# Fitting an antibody Fv to a staphylococcal ArsR/SmtB transcription factor

A surface that mixes leucines with histidines, serines and glutamates poses an awkward problem: a binder has to cover the greasy side chains without burying their polar neighbours unpaired. That was the task here for an antibody Fv and a largely helical site on an ArsR/SmtB family transcription factor from Staphylococcus.

Target: MPSHRSDFDTLTRVTQIFKALSDINRILIMELLQEGEASVGHISHSLSLTQSNVSHQLKLLKSVNLVKSKRQGQSMIYSLDDQHVSTLLKQAI

Starting Fv: VH: QVQLKQSGAELVRPGASVKLSCKASGYIFTFDAANWLKKRPGQGLEWIARIHPFNGRVYYNENFKDKATLTAEKSSSNVYMQLSSLTSEDSAVYFCAREEYIDDDGQEEIMDVWGTGTTVTVSS VL: DIVMTQSQKFMSTSGGDRVSITCKTSQNVGGNLAWFQQKPGQSPKLLIYSASKRATGVSDRFTGSGSGTEFIFTISYAQSEDLADYFCHQIGSDTSTFGAGTKLELK

In silico complex, binder last:
Amino acid sequence: MPSHRSDFDTLTRVTQIFKALSDINRILIMELLQEGEASVGHISHSLSLTQSNVSHQLKLLKSVNLVKSKRQGQSMIYSLDDQHVSTLLKQAI
Amino acid sequence: QVQLKQSGAELVRPGASVKLSCKASGYIFTFDAANWLKKRPGQGLEWIARIHPFNGRVYYNENFKDKATLTAEKSSSNVYMQLSSLTSEDSAVYFCAREEYIDDDGQEEIMDVWGTGTTVTVSS
Amino acid sequence: DIVMTQSQKFMSTSGGDRVSITCKTSQNVGGNLAWFQQKPGQSPKLLIYSASKRATGVSDRFTGSGSGTEFIFTISYAQSEDLADYFCHQIGSDTSTFGAGTKLELK
Repeated sequence: MPSHRSDFDTLTRVTQIFKALSDINRILIMELLQEGEASVGHISHSLSLTQSNVSHQLKLLKSVNLVKSKRQGQSMIYSLDDQHVSTLLKQAI
Repeated sequence: QVQLKQSGAELVRPGASVKLSCKASGYIFTFDAANWLKKRPGQGLEWIARIHPFNGRVYYNENFKDKATLTAEKSSSNVYMQLSSLTSEDSAVYFCAREEYIDDDGQEEIMDVWGTGTTVTVSS
Repeated sequence: DIVMTQSQKFMSTSGGDRVSITCKTSQNVGGNLAWFQQKPGQSPKLLIYSASKRATGVSDRFTGSGSGTEFIFTISYAQSEDLADYFCHQIGSDTSTFGAGTKLELK
């Protein structure tokens, strides 16, 4: 079997996912990103939230590996980190 | 091809209601806002309201908050505007327009794509 | 709401001349100003955004300038296809407003 550390890392990630899902704005951002990747400005526009609010939420989501970013021109583009995040979100609603 | 297709002309009686539609295609419907605007002959454009289809949030021009109701249907990529208690003053061409986010430091949103307009005629 | 004032309802051209249209705003909008063209029976067309930037496919004969509360839209030399109504426009956080428009006519 894989090491005990592998199981602990999984439980830590699950814990972080539940913490991220405890906020409605973070859930809305993740739900929007299931439809496609987007910048802070696009997410702010789509959800009618301030850019500072959206940026803050994305920082939290990125810190727990629920979203990832890439640079495109002068903008940072965000997406869901992997297919497991997308599947989990769809099951939670 | 980004497109907004509006419903056909309406001939209605005073006091009635009408529901206009605007179907979006060629872009992710929930990423951009939609606007409705009024144009009467000899007058300028009047902004009626903006809807964010993702969550249904609406911002109304105060002069239209008792006249217009905006809704969106994500499954069909449709935006609707219902006009109530119609009078001759409501006879106009009504446009829908996409409000797209752009990454610009001067202006962050533009109304870049417009429908062709829906003529509403209120007659006795 | 921000009031958008276009003091000239009508402007005349004999063709080939320079035409300038002014828009004044009741509050400082920075560079948040757009210009639209509308021909009879047609939808508005975005020409200028962010006060001075041309939209895709718009001729370089159309320019915009200004900031704050006073903005100018210029056609470097007017052509017959430029006969239309021209509107300034701004998008606020909650609301959006248009100028009353300026009609460009043939002398």

All structures and binding outcomes here were predicted by computer, and none was measured. Residues marked heavy or light belong to the binder, and numbering is sequential along each chain rather than following an antibody scheme.

## 1. Heavy E109Y

The first mutant exchanged a CDR-H3 glutamate for tyrosine. The starting Fv could not be placed reliably on the target, so the glutamate's partners were unknown. Put simply, heavy E109Y was predicted to make the binder stick less tightly. Its placement was also uncertain, leaving no structural explanation.

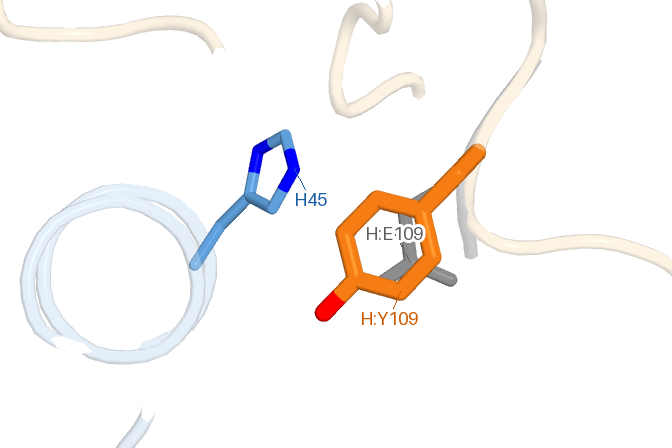
Heavy E109Y is shown with target H45, with the old side chain in gray, the new one in orange and the target in blue. These views use one predicted model apiece and draw its polar contacts as dashes; the discussion ignores those that don't recur across predictions.

## 2. Heavy F54Y

This replacement added a hydroxyl to a CDR-H2 phenylalanine whose contacts were likewise undefined. With heavy F54Y, the modelled association seemed to deteriorate. No dependable pose emerged to show why, and the starting Fv remained the running best.

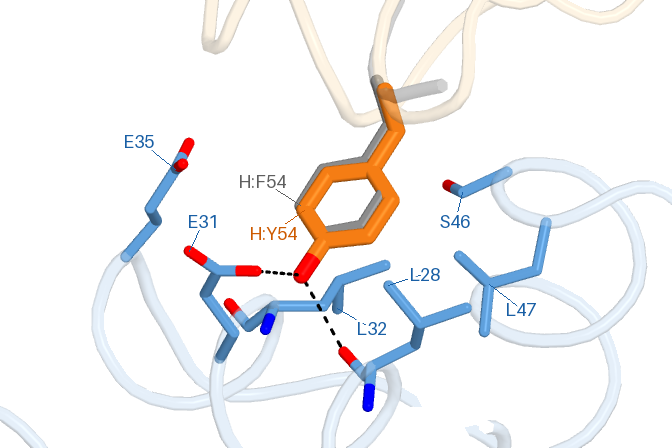
Heavy F54Y is shown with target L28, E31, L32 and L47.

## 3. Heavy E100G

Another CDR-H3 glutamate without assignable contacts lost its side chain entirely. When heavy E100G was introduced, predicted binding improved. The Fv now had a defined pose, with the glycine just grazing target H45. So faint a contact suggested an indirect benefit, perhaps from removing a charge or letting the loop bend differently. The replacement was carried forward.

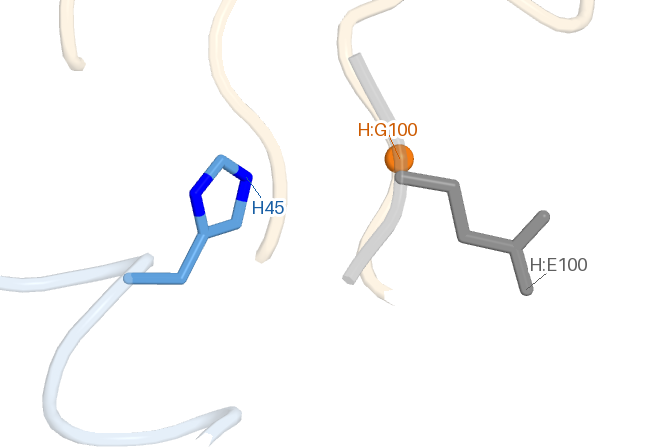
Heavy E100G is shown with target H45.

## 4. Heavy Y101L

Leucine replaced the neighbouring tyrosine, which lay against target G41, H42 and H45. Per the model, heavy Y101L probably impaired recognition severely. The mutant could no longer be placed reliably. A branched aliphatic group may have been a poor substitute for a flat ring against histidines and the backbone exposed at a glycine.

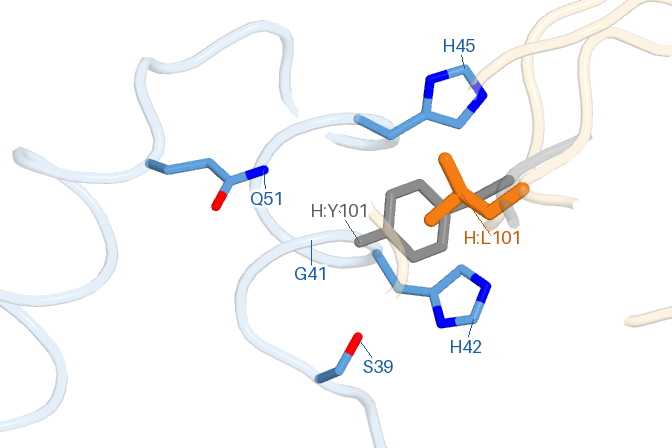
Heavy Y101L is shown with target G41, H42 and H45.

## 5. Heavy Y101N

The same tyrosine, covering target G41, H42 and H45, became asparagine. The binder with heavy Y101N was a far weaker predicted hit than the running best. It had no trustworthy pose, suggesting that a small polar amide could not stand in for the ring either.

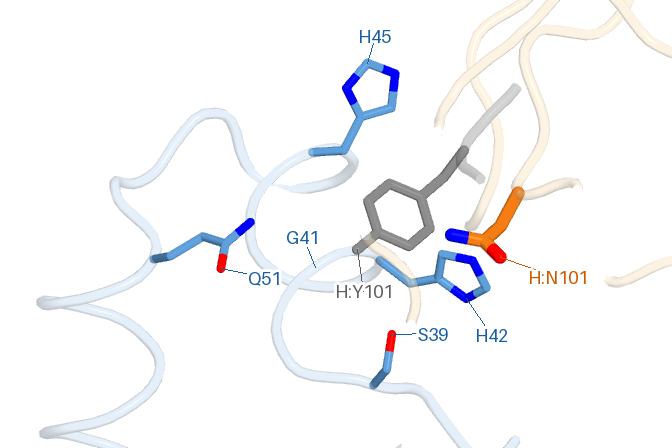
Heavy Y101N is shown with target G41, H42 and H45.

## 6. Heavy I28L, F31H and H52T

In CDR-H1, heavy I28 brushed target E35, while heavy F31 nestled against target L32, E35, G36 and H42 and made a backbone hydrogen bond to target S46. In CDR-H2, heavy H52 hydrogen-bonded to the backbone of target H45 and rested on target S48.

Incorporating heavy I28L, F31H and H52T sharply reduced computed affinity, and the pose became uncertain. A more polar ring at heavy 31 or shorter reach at heavy 52 could have been responsible, but the effects could not be separated.

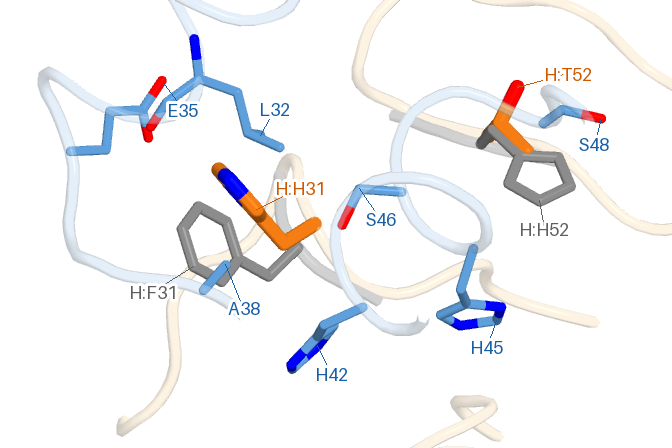
Heavy F31H and H52T are laid onto the earlier design's pose, with target L32, E35, H42, H45 and S48.

## 7. Heavy H52Y, heavy F54L and light N32K

Heavy H52 touched target H45 and S48, and heavy F54 covered target L28, E31, L32 and L47. Light N32, in CDR-L1, had no consistent partner. Put simply, the three replacements were predicted to make the binder stick far more tightly, and all were kept.

Heavy Y52 stayed on target S48 without the histidine's hydrogen bond, heavy L54 retained the target leucines, and light K32 found no lasting contact. Elsewhere, heavy D32 gained a hydrogen bond to target H45, heavy N55 settled against target L47, and heavy K74 formed a salt bridge with target E31. Heavy T30 and F31 let go of target E35. A reseating of the heavy chain plausibly explained the gain, although no single replacement could be credited.

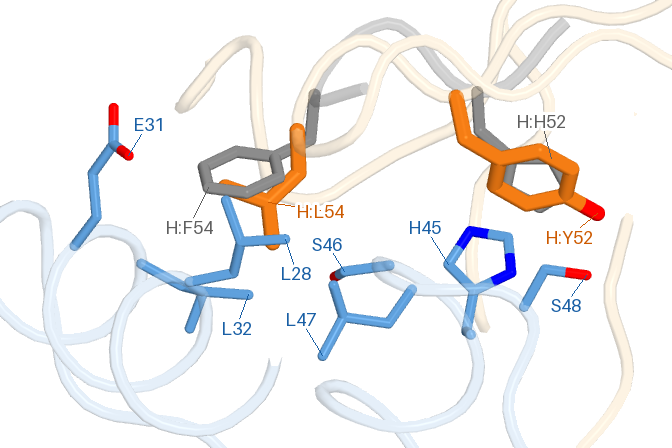
Heavy F54L and H52Y are shown with target L28, L32, H45, L47 and S48.

## 8. Heavy F31N

Asparagine replaced heavy F31, which now contacted target L32, G36, A38 and H42 and kept its backbone bond to target S46. With heavy F31N, the modelled association seemed to deteriorate badly. No reliable pose remained, probably because a short amide could not fill the space or bury the nonpolar surface that the phenyl ring had.

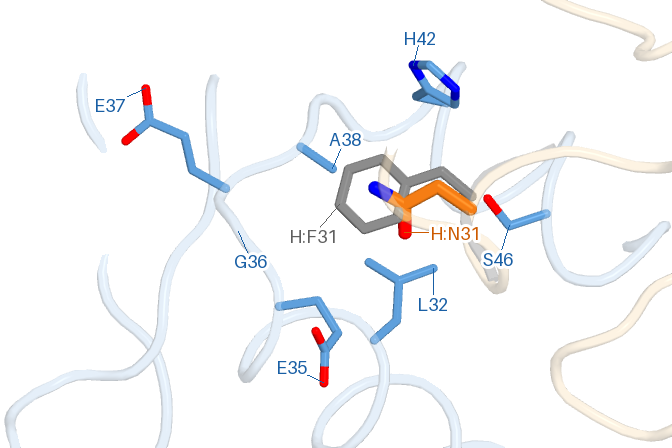
Heavy F31N is laid onto the earlier design's pose, with target L32, G36, A38 and H42.

## 9. Heavy I28K and N55W

Heavy I28 leaned on target E35, while heavy N55 touched target L47 and hydrogen-bonded to its backbone. When heavy I28K and N55W were introduced, predicted binding weakened greatly. The new contacts could not be trusted. Tryptophan may have been too bulky there, although the lysine could also have contributed.

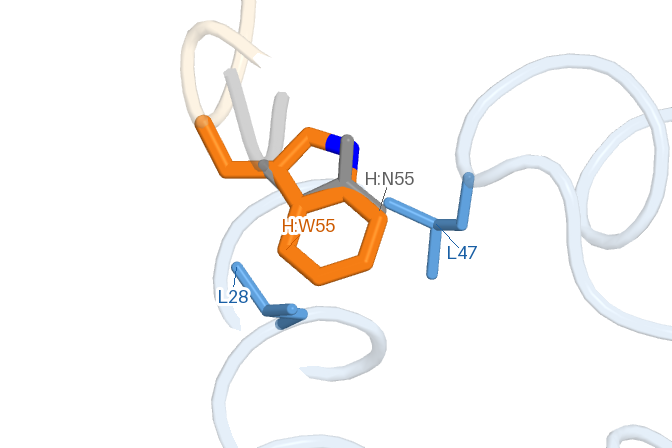
Heavy N55W is shown with target L28 and L47.

## 10. Heavy Y52L

Leucine replaced the tyrosine resting on target S48. Per the model, heavy Y52L probably impaired recognition. The leucine contacted target L47 instead, while heavy L54 and N55 both lost that residue, including the asparagine's hydrogen bond, and heavy L54 picked up target E31. The ring may therefore have helped hold CDR-H2 in register.

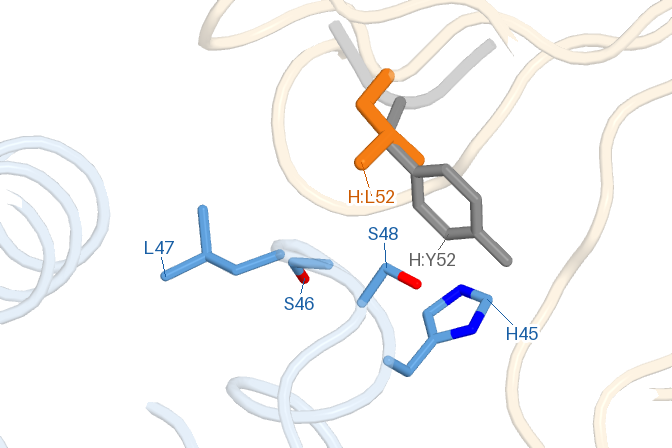
Heavy Y52L is shown with target H45, S46, L47 and S48.

## 11. Heavy Y101G

This mutant removed the side chain lying across target G41, H42 and H45. The binder with heavy Y101G was a much weaker predicted hit than the running best. Its position on the target became unclear, consistent with lost ring packing and possibly a floppier loop.

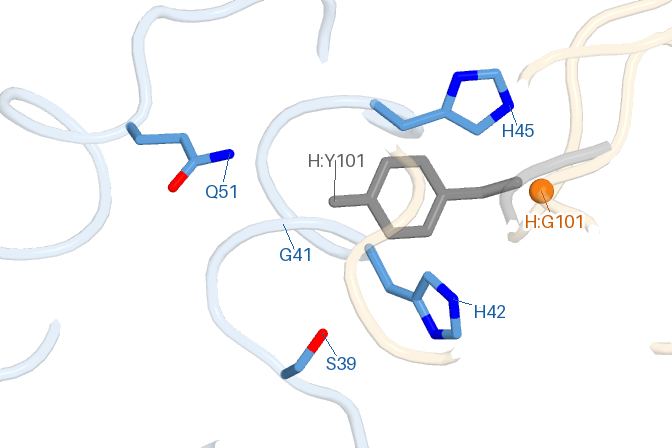
Heavy Y101G is shown with target G41, H42 and H45.

## 12. Heavy D32I, Y52H and E109Q

Heavy D32 hydrogen-bonded to target H42 and H45, heavy Y52 met target S48, and heavy E109 lay against target H45. Incorporating the three replacements greatly reduced expected affinity and left no credible pose. Isoleucine cannot make aspartate's side-chain hydrogen bonds, which offered one explanation, but this mutant did not isolate it.

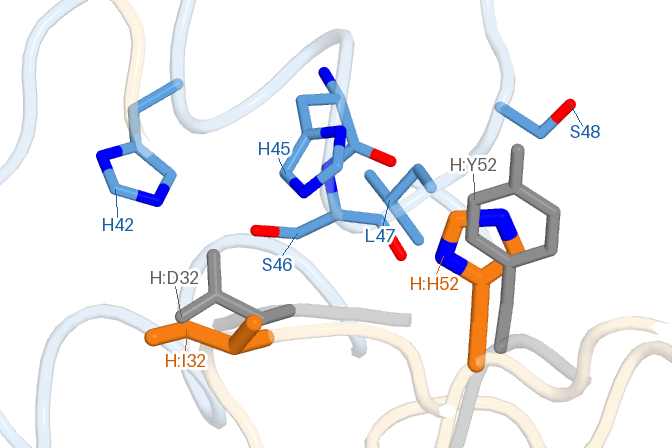
Heavy Y52H and D32I are laid onto the earlier design's pose, with target H42, H45 and S48.

## 13. Heavy Y101L

This replacement recurred in the newer background, where the tyrosine still covered target G41, H42 and H45. Put simply, heavy Y101L was predicted to make the binder stick far less tightly. This time a pose survived: leucine reached both histidines but missed target G41, and heavy D32 lost its bond to target H42. The ring's breadth apparently mattered, as all the replacements here suggested.

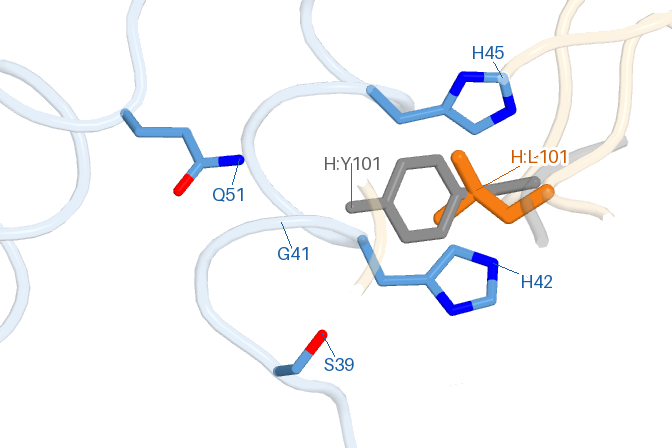
Heavy Y101L is shown with target S39, G41, H42, H45 and Q51.

## 14. Heavy F31Y, Y101Q and D103L

Heavy F31 sat among target L32, G36, A38 and H42, heavy Y101 spanned target G41, H42 and H45, and heavy D103 in CDR-H3 skimmed target S39 and S75. With all three replaced, the modelled association seemed to deteriorate steeply. The pose was unresolved. Losing heavy Y101 may have been enough, so the other replacements could not be judged individually.

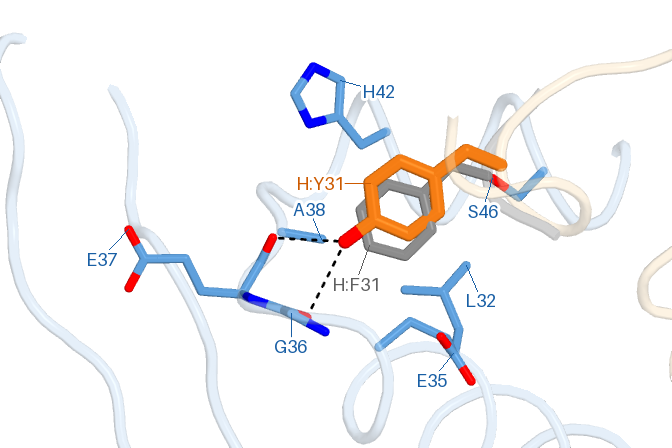
Heavy F31Y is shown with target L32, G36, A38 and H42.

## 15. Heavy A33P

Proline replaced a CDR-H1 alanine that only just reached target H45. When heavy A33P was introduced, predicted binding improved, giving a new running best. The proline sat firmly against that histidine, heavy Y52 added target S46, and heavy L54 added target E31, although heavy D32 lost its bond to target H42. Proline probably supplied extra contact surface and may have stiffened the loop.

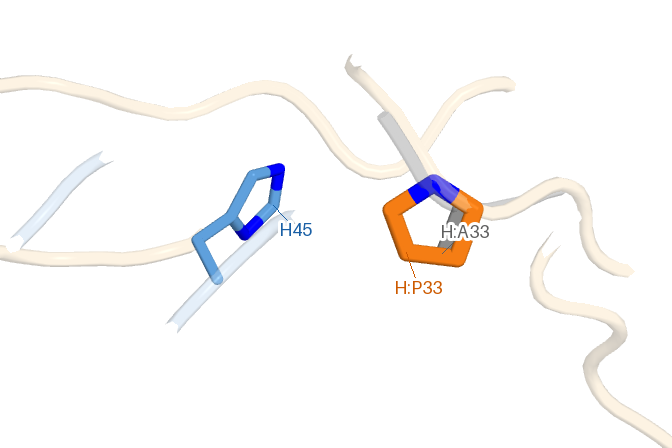
Heavy A33P is shown with target H45.

## 16. Heavy N55S and E99Q

Heavy N55 touched target L28 and L47 and hydrogen-bonded to the latter's backbone. Heavy E99, in CDR-H3, bonded through its own backbone to target H45. Per the model, heavy N55S with E99Q probably enhanced recognition, and both were kept. The serine retained only target L28, while the glutamine preserved the backbone bond. These contacts did not explain the gain, though reduced bulk or charge might have.

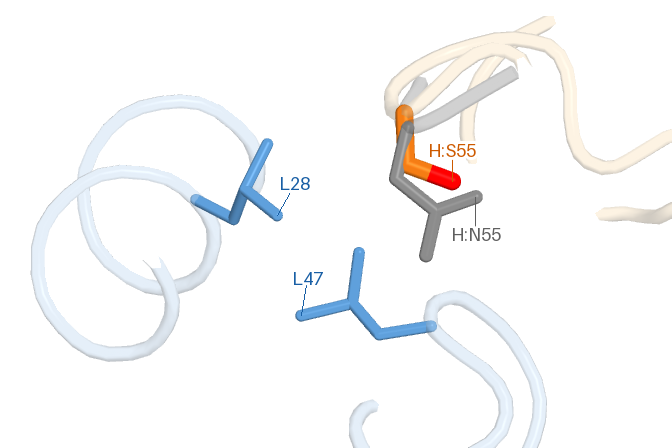
Heavy N55S is shown with target L28 and L47.

## What the predictions favored

The last mutant was the overall best, with a confidently modelled interface and far better predicted binding than the start. It carried heavy A33P, H52Y, F54L, N55S, E99Q and E100G, plus light N32K.

Final Fv: VH: QVQLKQSGAELVRPGASVKLSCKASGYIFTFDPANWLKKRPGQGLEWIARIYPLSGRVYYNENFKDKATLTAEKSSSNVYMQLSSLTSEDSAVYFCARQGYIDDDGQEEIMDVWGTGTTVTVSS VL: DIVMTQSQKFMSTSGGDRVSITCKTSQNVGGKLAWFQQKPGQSPKLLIYSASKRATGVSDRFTGSGSGTEFIFTISYAQSEDLADYFCHQIGSDTSTFGAGTKLELK

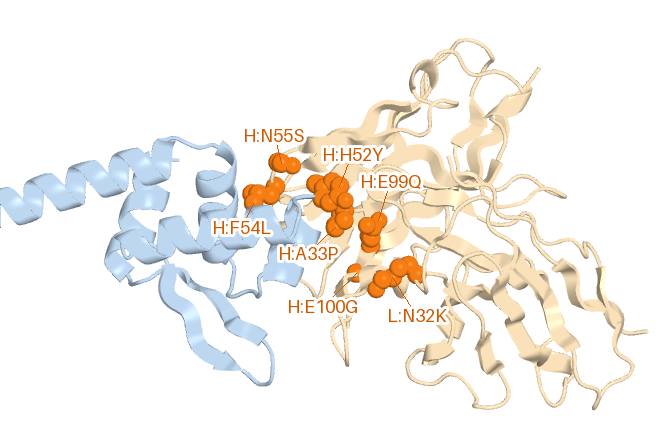
The final complex is shown with the target in pale blue, the binder in pale orange and the side chains that differ from the start as orange spheres.

The heavy chain carried the modelled interface. The predictions most clearly favored aromatic rings at heavy F31, against target L32, G36, A38 and H42, and at heavy Y101, across target G41, H42 and H45. Target H45 also received packing from heavy P33 and hydrogen bonds from heavy D32, heavy E109 and the backbone of heavy Q99. Nearby, glycine was preferred to glutamate at heavy 100.

In CDR-H2, the favored combination put heavy L54 on the target leucines, heavy Y52 along target S46 to S48, and a small serine at heavy 55. Heavy R57 and Y59 hydrogen-bonded to target S48, and heavy Q107 in CDR-H3 to target Q51, though these were never varied.

The predictions argued against small polar residues at heavy 31, nonaromatic residues at heavy 101 and leucine at heavy 52. More tentatively, they disfavored tyrosine at heavy 54 or 109, bulk at heavy 55, and stripping the acidic side chains from heavy 32 and 109 beside the target histidines.